The target is a DUF3823 domain-containing protein from Pontibacter.

Target sequence: MKYMLKYSPLLLVLVIALGSCREEPNYSDIPAITFDRVEQYTFTKNRIVFDSLVIAVDYQDGDGDLGLSRGEGGSQTGPDFEPPFEPGSQYFDNFIVNMQVKRGNTYQPSFVNFNGRFPRLSSDEKSEALEGEIRYTITSFTTESYPFRDTVRFEVYIYDRALNQSNVVYTDDVVLYQGQ

Starting nanobody, numbered sequentially along the chain: QVQLQESGGGLVQPGSSLRLSCAASGFTFSDSWMHWVRQAPGKGPEWVSIITDEDDLTNYATSVKGRFSISRDNPSKTLYLQMNSLRPEDSAVYYCARGGARPGEIMVSPHGEYRGQGTQVTVSS

The predicted pose of the binder on its target:
């Protein structure tokens, strides 16, 4: 790897420029995700322990129809709040996160989910929106709200605006309240 | 465009102190959780410290707890790492990184993880 960087600065610039302008990936119109990581940060305040979890997945989408408006300014108006995306719809959220609890050698579903909306990308990023990272920060685990130090994982999938569901991924195991 | 720029590294002797800075732009700094991460040659990245957006809650890797202090100045959009009692094993490139935003926020990053170019810290006798 070092020796590839010994090429002339002009050649390196051309490689970078070609890489920046290189043919965009030919991704499916069905969104795809790959589990990247789960980060866990554990805090203590006033004898209450709580976790911040960051779930990161990489996405690919061949037609660039990812994201929904979150109603900036507090208003829930516009096409992203009309059927099929109206409040209360099963498609209101486009980032689906279901917690599973490990019992012995199996994972059991729970009633706990962290579904949400990831936003539309800006027009400046349209050509580069075919791949990237989605990160979700969950801070609702406290020993007051969920006192169990369970081993959990998260089932994750996304929807595009055409209602195509991605593949399902599972995070690594997390032992609650034992992060960094 | 998200931009992070680290500075303040250098070559120092064991027991010395350094203060790293990270200038941030292109996002709402005050709403973001911020991290320091370091990477020594031939090793994977190692998380160092986190500071939250509100209440300034902090935590540290056990290897640096009690010696390092993370802080932030939201008006100047600057993150800091005060490093005291430096040891040779602290030698690394130090990066600041934007973490998750407010609780429940989902971020999309078409260019992947956002971190700066890093600043080199070398501790040797």
């Amino acid at each position: 790897m070092k020796y590839m960087l010994k090429y002339s600065p002009l050649l390196l610039v051309l490689v970078i420029a070609l890489g920046s302008c290189r043919e965009e990936p030919n991704y499916s119109d069905i969104p795809a995700i790959t589990f990247d990581r789960v980060e866990q940060y554990t805090f203590t305040k006033n004898r209450i322990v709580f976790d911040s979890l960051v779930i990161a997945v990489d996405y690919q989408d061949g037609d660039g129809d990812l994201g929904l408006s979150r109603g900036e300014g507090g208003s829930q108006t516009g096409p992203d709040f009309e059927p099929p995306f109206e409040p209360g719809s099963q498609y209101f959220d486009n980032f689906i996160v279901n917690m599973q609890v490990k019992r012995g050698n199996t994972y059991q579903p729970s009633f706990v989910n962290f579904n949400g909306r990831f936003p539309r990308l800006s027009s400046d990023e349209k050509s580069e929106a075919l791949e990237g990272e989605i990160r979700y920060t969950i801070t609702s685990f406290t020993t007051e709200s969920y006192p169990f130090r369970d081993t959990v994982r998260f089932e994750v999938y996304i929807y595009d605006r055409a209602l195509n569901q991605s593949n399902v991924v599972y995070t690594d195991d997390v032992v609650l309240y034992q992060g960094q | 465009q998200v931009q992070l720029q680290e500075s303040g590294g250098g070559l120092v002797q064991p027991g010395s102190s350094l203060r790293l800075s990270c200038a941030a732009s292109g996002f709402t700094f005050s709403d973001s959780w911020m991290h320091w991460v370091r990477q020594a040659p031939g090793k994977g990245p190692e998380w160092v410290s986190i500071i939250t957006d509100e209440d300034d809650l902090t935590n540290y890797a056990t290897s640096v707890k009690g010696r390092f202090s993370i802080s932030r100045d939201n008006p100047s959009k600057t993150l800091y790492l005060q490093m005291n009692s430096l040891r040779p094993e602290d030698s690394a490139v130090y990066y600041c990184a934007r973490g998750g935003a407010r609780p429940g926020e989902i971020m999309v990053s078409p260019h992947g993880e956002y971190r700066g170019q890093g600043t080199q810290v070398t501790v040797s006798s």

All structures and effects described here are computational predictions, and none has been confirmed by experiment.

## Round 1: N59→Y

The edit N59→Y falls in CDR2 of the starting binder, which cannot be placed reliably on the target. Predicted affinity falls, and the edit is dropped. The variant's placement is also uncertain, so contacts offer no explanation.

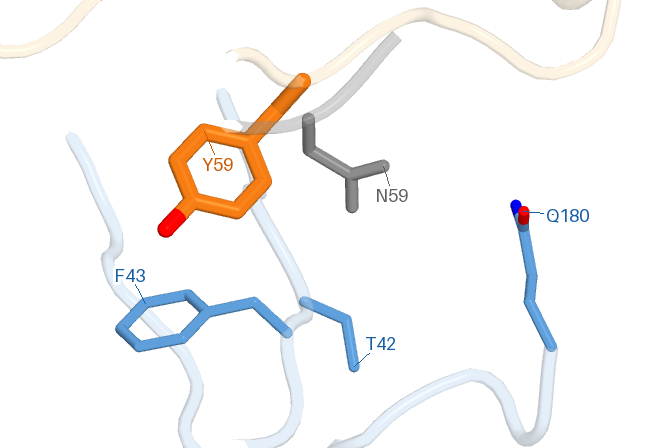
N59→Y with target T42, F43 and Q180, showing the old side chain in gray, the new one in orange and target residues in blue. In every panel, a dashed line is a polar contact in that particular model; the text counts only contacts that most of the models share.

## Round 2: W33→Y + E105→D

W33→Y + E105→D shrinks a CDR1 aromatic and shortens a CDR3 acid, neither with dependable contacts. The modelled interface improves, making this the best design so far. Y33 rests against target T139, while D105 forms a salt bridge with target R70 and a backbone hydrogen bond with target T137. The shorter acid may help seat CDR3, but either edit could be responsible.

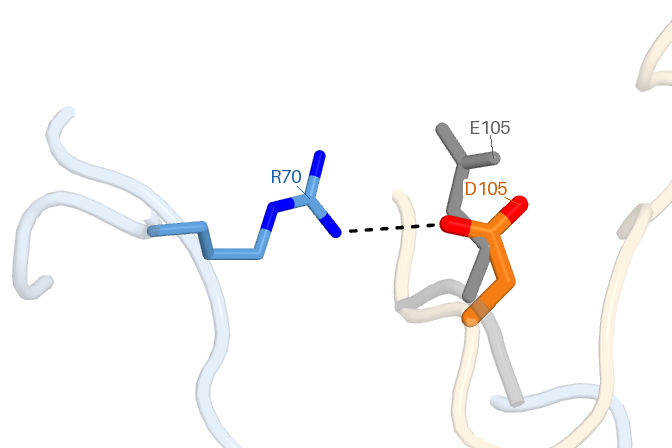
E105→D beside target R70.

## Round 3: P103→N

P103→N replaces a CDR3 proline lying against target T139. Predicted affinity rises sharply, and the edit is kept. N103 preserves that contact and hydrogen-bonds to the backbone of target T139 and S140. Unlike proline, asparagine can donate hydrogen bonds, which probably anchors the loop. Binder A101 also gains a backbone bond to target T137, and Y33 shifts from target T139 to F43 and S52.

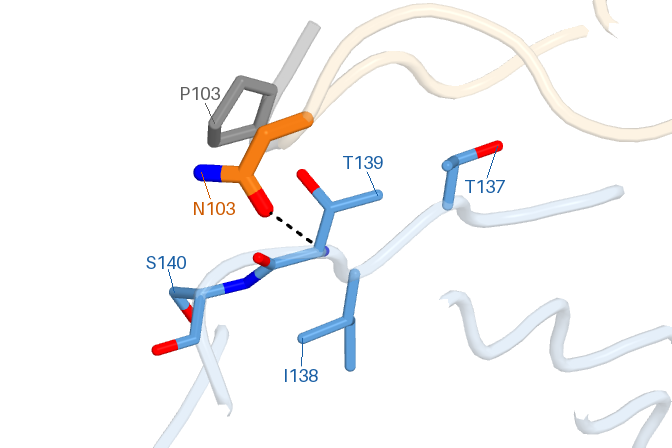
P103→N with target T137 through S140.

## Round 4: T52→M + A101→Q

T52→M + A101→Q enlarges a CDR2 residue touching target F43 and the alanine bonded to target T137. The pair is predicted to be strongly deleterious and is discarded. M52 reaches target F50 as well as F43, but Q101 loses the backbone bond. Crowding by either longer side chain could be the cause.

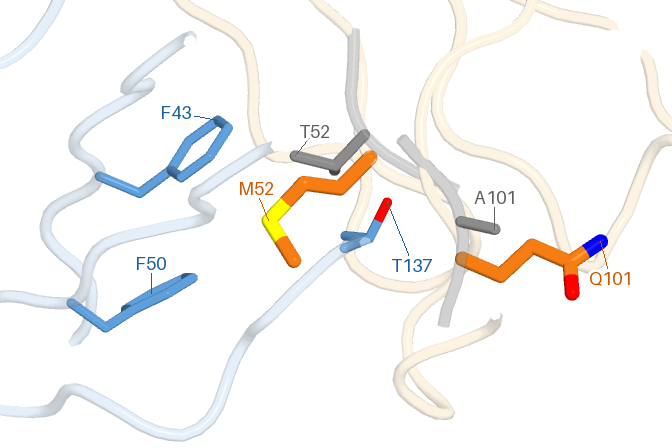
T52→M + A101→Q with target F43, F50 and T137.

## Round 5: G104→L

G104→L adds a side chain where CDR3 pairs with the backbone of target T137. Predicted affinity is far lower, so glycine stays. L104 meets target Y136 and I138, but positions 101 and 104 both lose their bonds to T137, and binder D55 loses a salt bridge to target K45. Close backbone pairing probably depends on glycine's small size or flexibility.

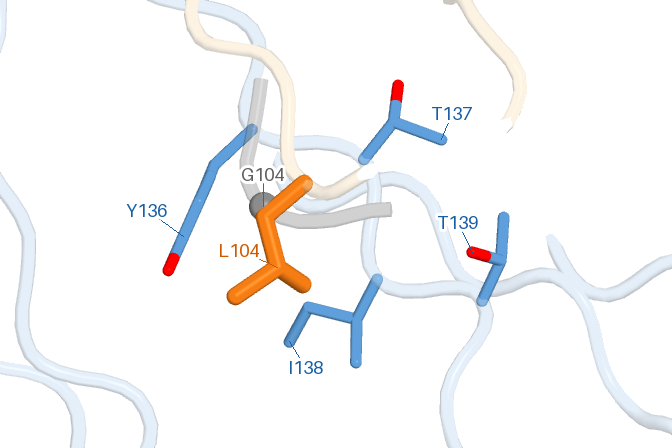
G104→L with target Y136 through T139.

## Round 6: G100→T + V108→L

G100→T + V108→L alters two CDR3 residues: a glycine grazing target V54, R135 and T137, and a valine nestled against target Y59, F118, P119 and L121. The modelled interface deteriorates markedly, and neither edit is kept. T100 hydrogen-bonds to T137 while binder A101 stops doing so, and L108 lacks the P119 contact. Extra bulk at either site may displace the loop.

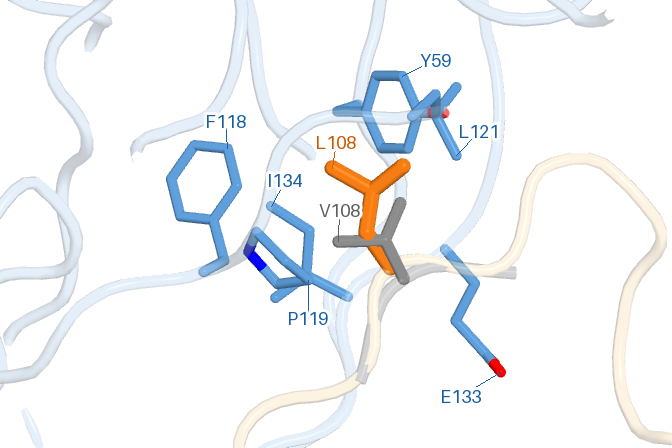
V108→L with target residues including Y59, F118, P119 and L121.

## Round 7: M107→Q

M107→Q changes a CDR3 methionine that lies against target R135 and pairs with its backbone. The edit is predicted to strengthen binding and joins the best design so far. Q107 retains only the backbone bond, and binder H111 loses its packing against target E128. These contacts do not explain the gain, though a polar amide may suit the charged surroundings better.

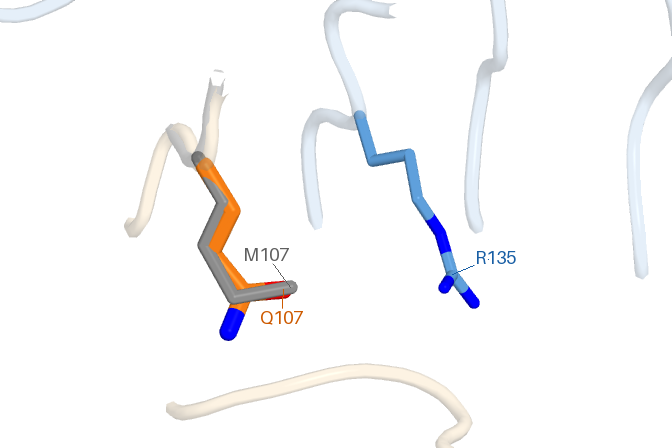
M107→Q beside target R135.

## Round 8: R102→K

R102→K exchanges positive side chains at a CDR3 position that only brushes target T137. The edit is predicted to be neutral, and arginine stays. Lysine is just as peripheral, which likely explains the tolerance, although binder N103 gains packing against target S140.

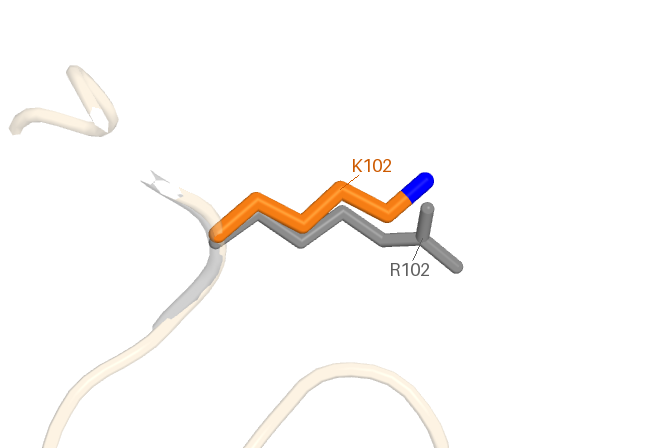
R102→K, with no target residue near enough to draw.

## Round 9: H111→K

H111→K replaces a CDR3 histidine in marginal contact with target S127, E131 and G132. Predicted affinity is essentially unchanged, and the edit is set aside. K111 touches target G132 and forms a salt bridge with target D58. The cost of desolvating and ordering the lysine may cancel that attraction.

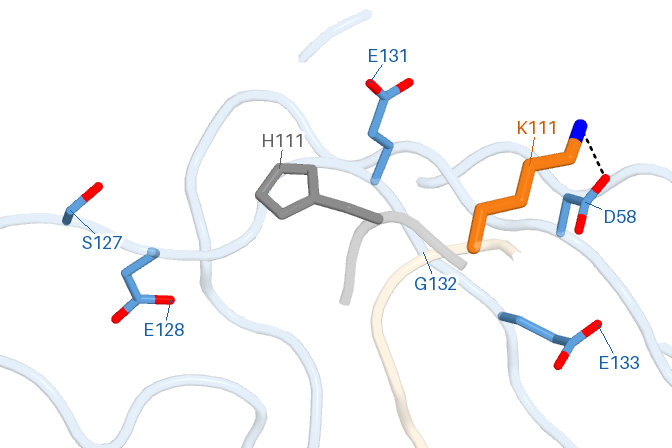
H111→K with target residues including D58, S127, E131 and G132.

## Round 10: I50→M

I50→M alters a CDR2 residue seated against target Y41 and F43. Predicted affinity falls steeply, so isoleucine is retained. Methionine touches the same two rings, leaving the loss unexplained by contacts alone. A stiffer, branched side chain may fit them better.

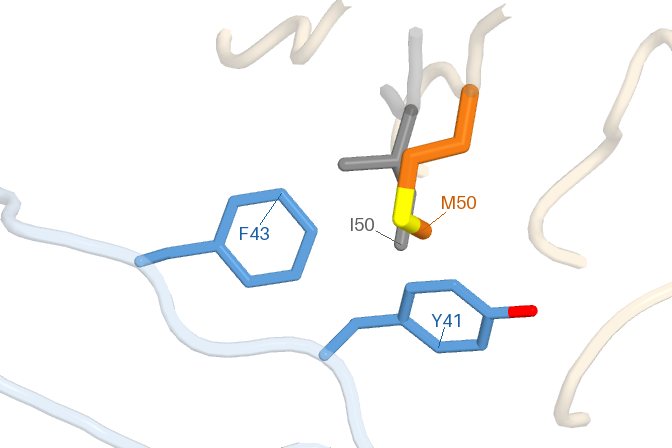
I50→M with target Y41 and F43.

## Round 11: T52→M + G100→Q

T52→M + G100→Q lengthens the threonine on target F43 and the glycine near target V54, R135 and T137. Together they are predicted to weaken binding greatly and are dropped. M52 again adds target F50 and Q100 leans on T137, while binder N59 loses contact with F43. Crowding is plausible, but neither edit is tested alone.

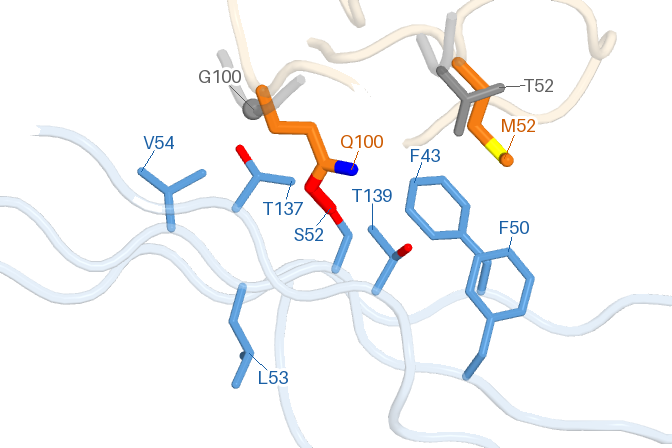
T52→M + G100→Q with target residues including F43, F50, V54 and T137.

## Round 12: Y33→S

Y33→S removes the CDR1 ring that contacts target F43 and S52. Predicted affinity holds about level, and tyrosine stays. Serine makes no consistent target contact, suggesting that the ring contributes little. The gain in round 2 may therefore reflect D105 or the removal of tryptophan.

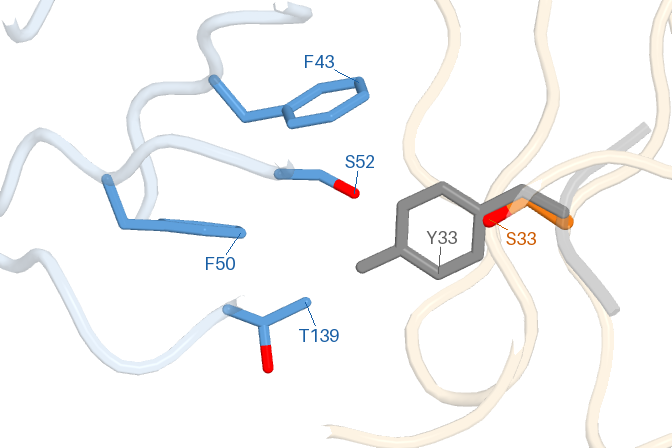
Y33→S with target F43, F50, S52 and T139.

## Round 13: N59→Y

N59→Y returns in the best design so far, where the asparagine touches target F43 and hydrogen-bonds to the backbone of target T42 and Q180. Predicted affinity is much lower, and the edit is rejected. Tyrosine keeps the F43 contact but bonds to the backbone of target T44 instead, and binder L57 leaves target F50. The compact amide apparently fits where a ring disturbs CDR2.

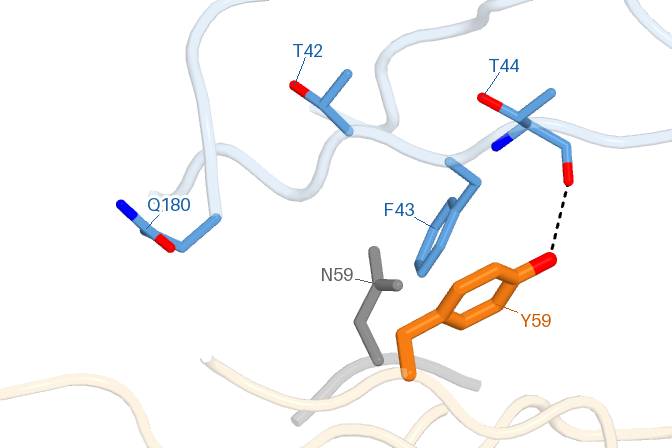
N59→Y with target T42, F43, T44 and Q180.

## Round 14: N103→P

N103→P restores the starting proline in place of the asparagine bonded to target T139 and S140. The reversal is predicted to be highly deleterious, so N103 remains. Proline still touches T139 but makes neither hydrogen bond, supporting the inference from round 3 that these bonds secure the loop.

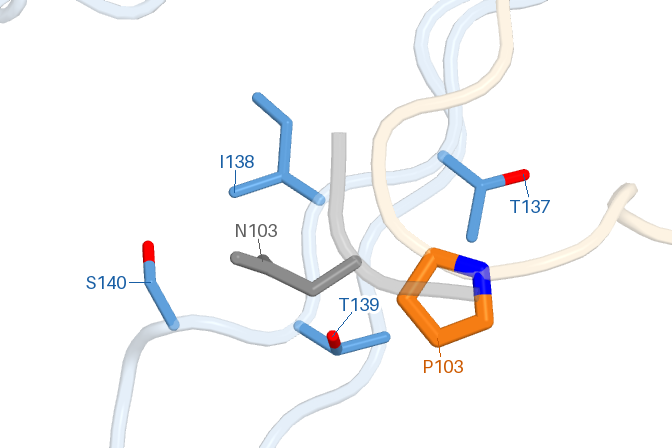
N103→P with target T137 through S140.

## Round 15: L57→W

L57→W enlarges a CDR2 leucine lying across target F43, K45 and F50. The modelled interface deteriorates substantially, and leucine is kept. Tryptophan reaches F43 and K45 but misses F50, while binder H35 gains a hydrogen bond to target Y41. The broad, flat ring probably matches this patch less closely.

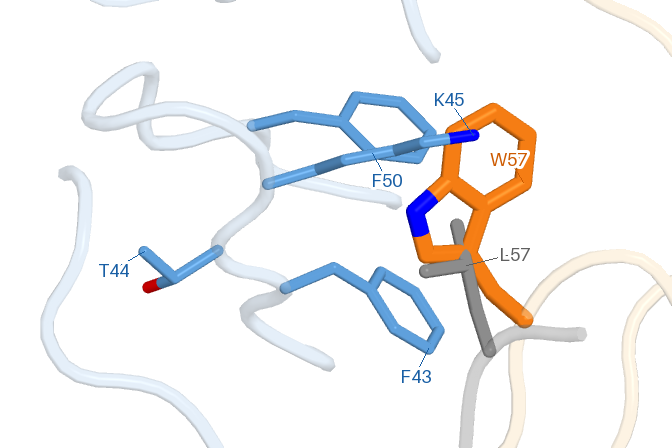
L57→W with target F43, T44, K45 and F50.

## Round 16: I50→Y + G104→S

I50→Y + G104→S changes the isoleucine on target Y41 and F43 and the glycine paired with target T137. Predicted affinity falls sharply, and both edits are discarded. The binder can no longer be placed with confidence, so no new contacts can be assigned. Both positions proved sensitive earlier, and either could account for the loss.

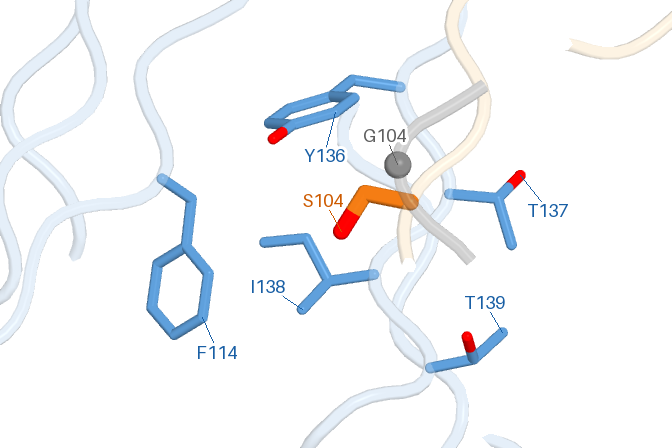
G104→S with target F114 and Y136 through T139.

## Round 17: R102→K + H111→K

R102→K + H111→K combines edits at residues that skim target T137 and target S127, E131 and G132, respectively. The combination is predicted to be neutral and is not adopted. K111 again forms a salt bridge with target D58, and K102 remains marginal, suggesting that neither position bears much of the interaction.

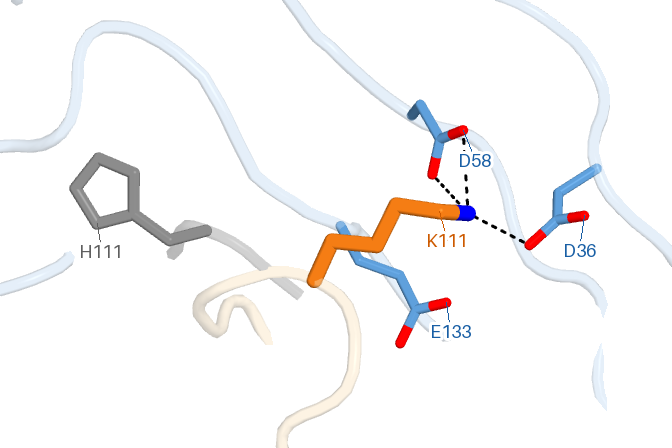
H111→K with target D36, D58 and E133, the old binder overlaid on the new pose.

## The resulting design

The best design overall carries W33→Y + P103→N + E105→D + M107→Q. Its interface is confidently modelled, and its predicted affinity is far higher than that of the starting nanobody.

Final sequence: QVQLQESGGGLVQPGSSLRLSCAASGFTFSDSYMHWVRQAPGKGPEWVSIITDEDDLTNYATSVKGRFSISRDNPSKTLYLQMNSLRPEDSAVYYCARGGARNGDIQVSPHGEYRGQGTQVTVSS

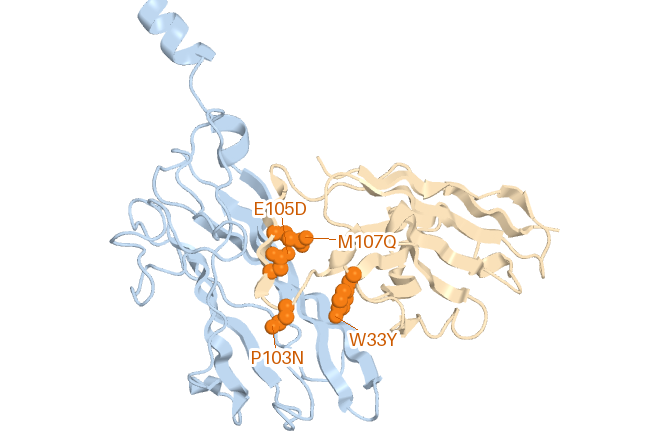
The whole complex, with the target in pale blue, the binder in pale orange and the edited side chains as orange spheres.

The predictions favor a CDR3 that runs along the target strand from E133 to T137, held by backbone hydrogen bonds from binder R98, G99, A101, G104, D105, Q107 and S109. They prefer asparagine at 103 to reach the backbone of target T139 and S140, glycine at 104, and glutamine over methionine at 107. An acid at 105 pairs with target R70, while binder I106 and V108 cover the hydrophobic surface around target F118.

At the aromatic patch formed by target Y41, F43 and F50, the predictions favor branched aliphatic residues at binder positions 50 and 57 and a small hydrogen-bonding amide at 59. Binder positions 33, 102 and 111 appear more permissive. The edits to avoid are proline at 103, bulk at 104, methionine at 50 and large rings at 57 or 59. Enlarging 52, 100, 101 or 108 also looks unfavorable, although that evidence comes only from paired edits.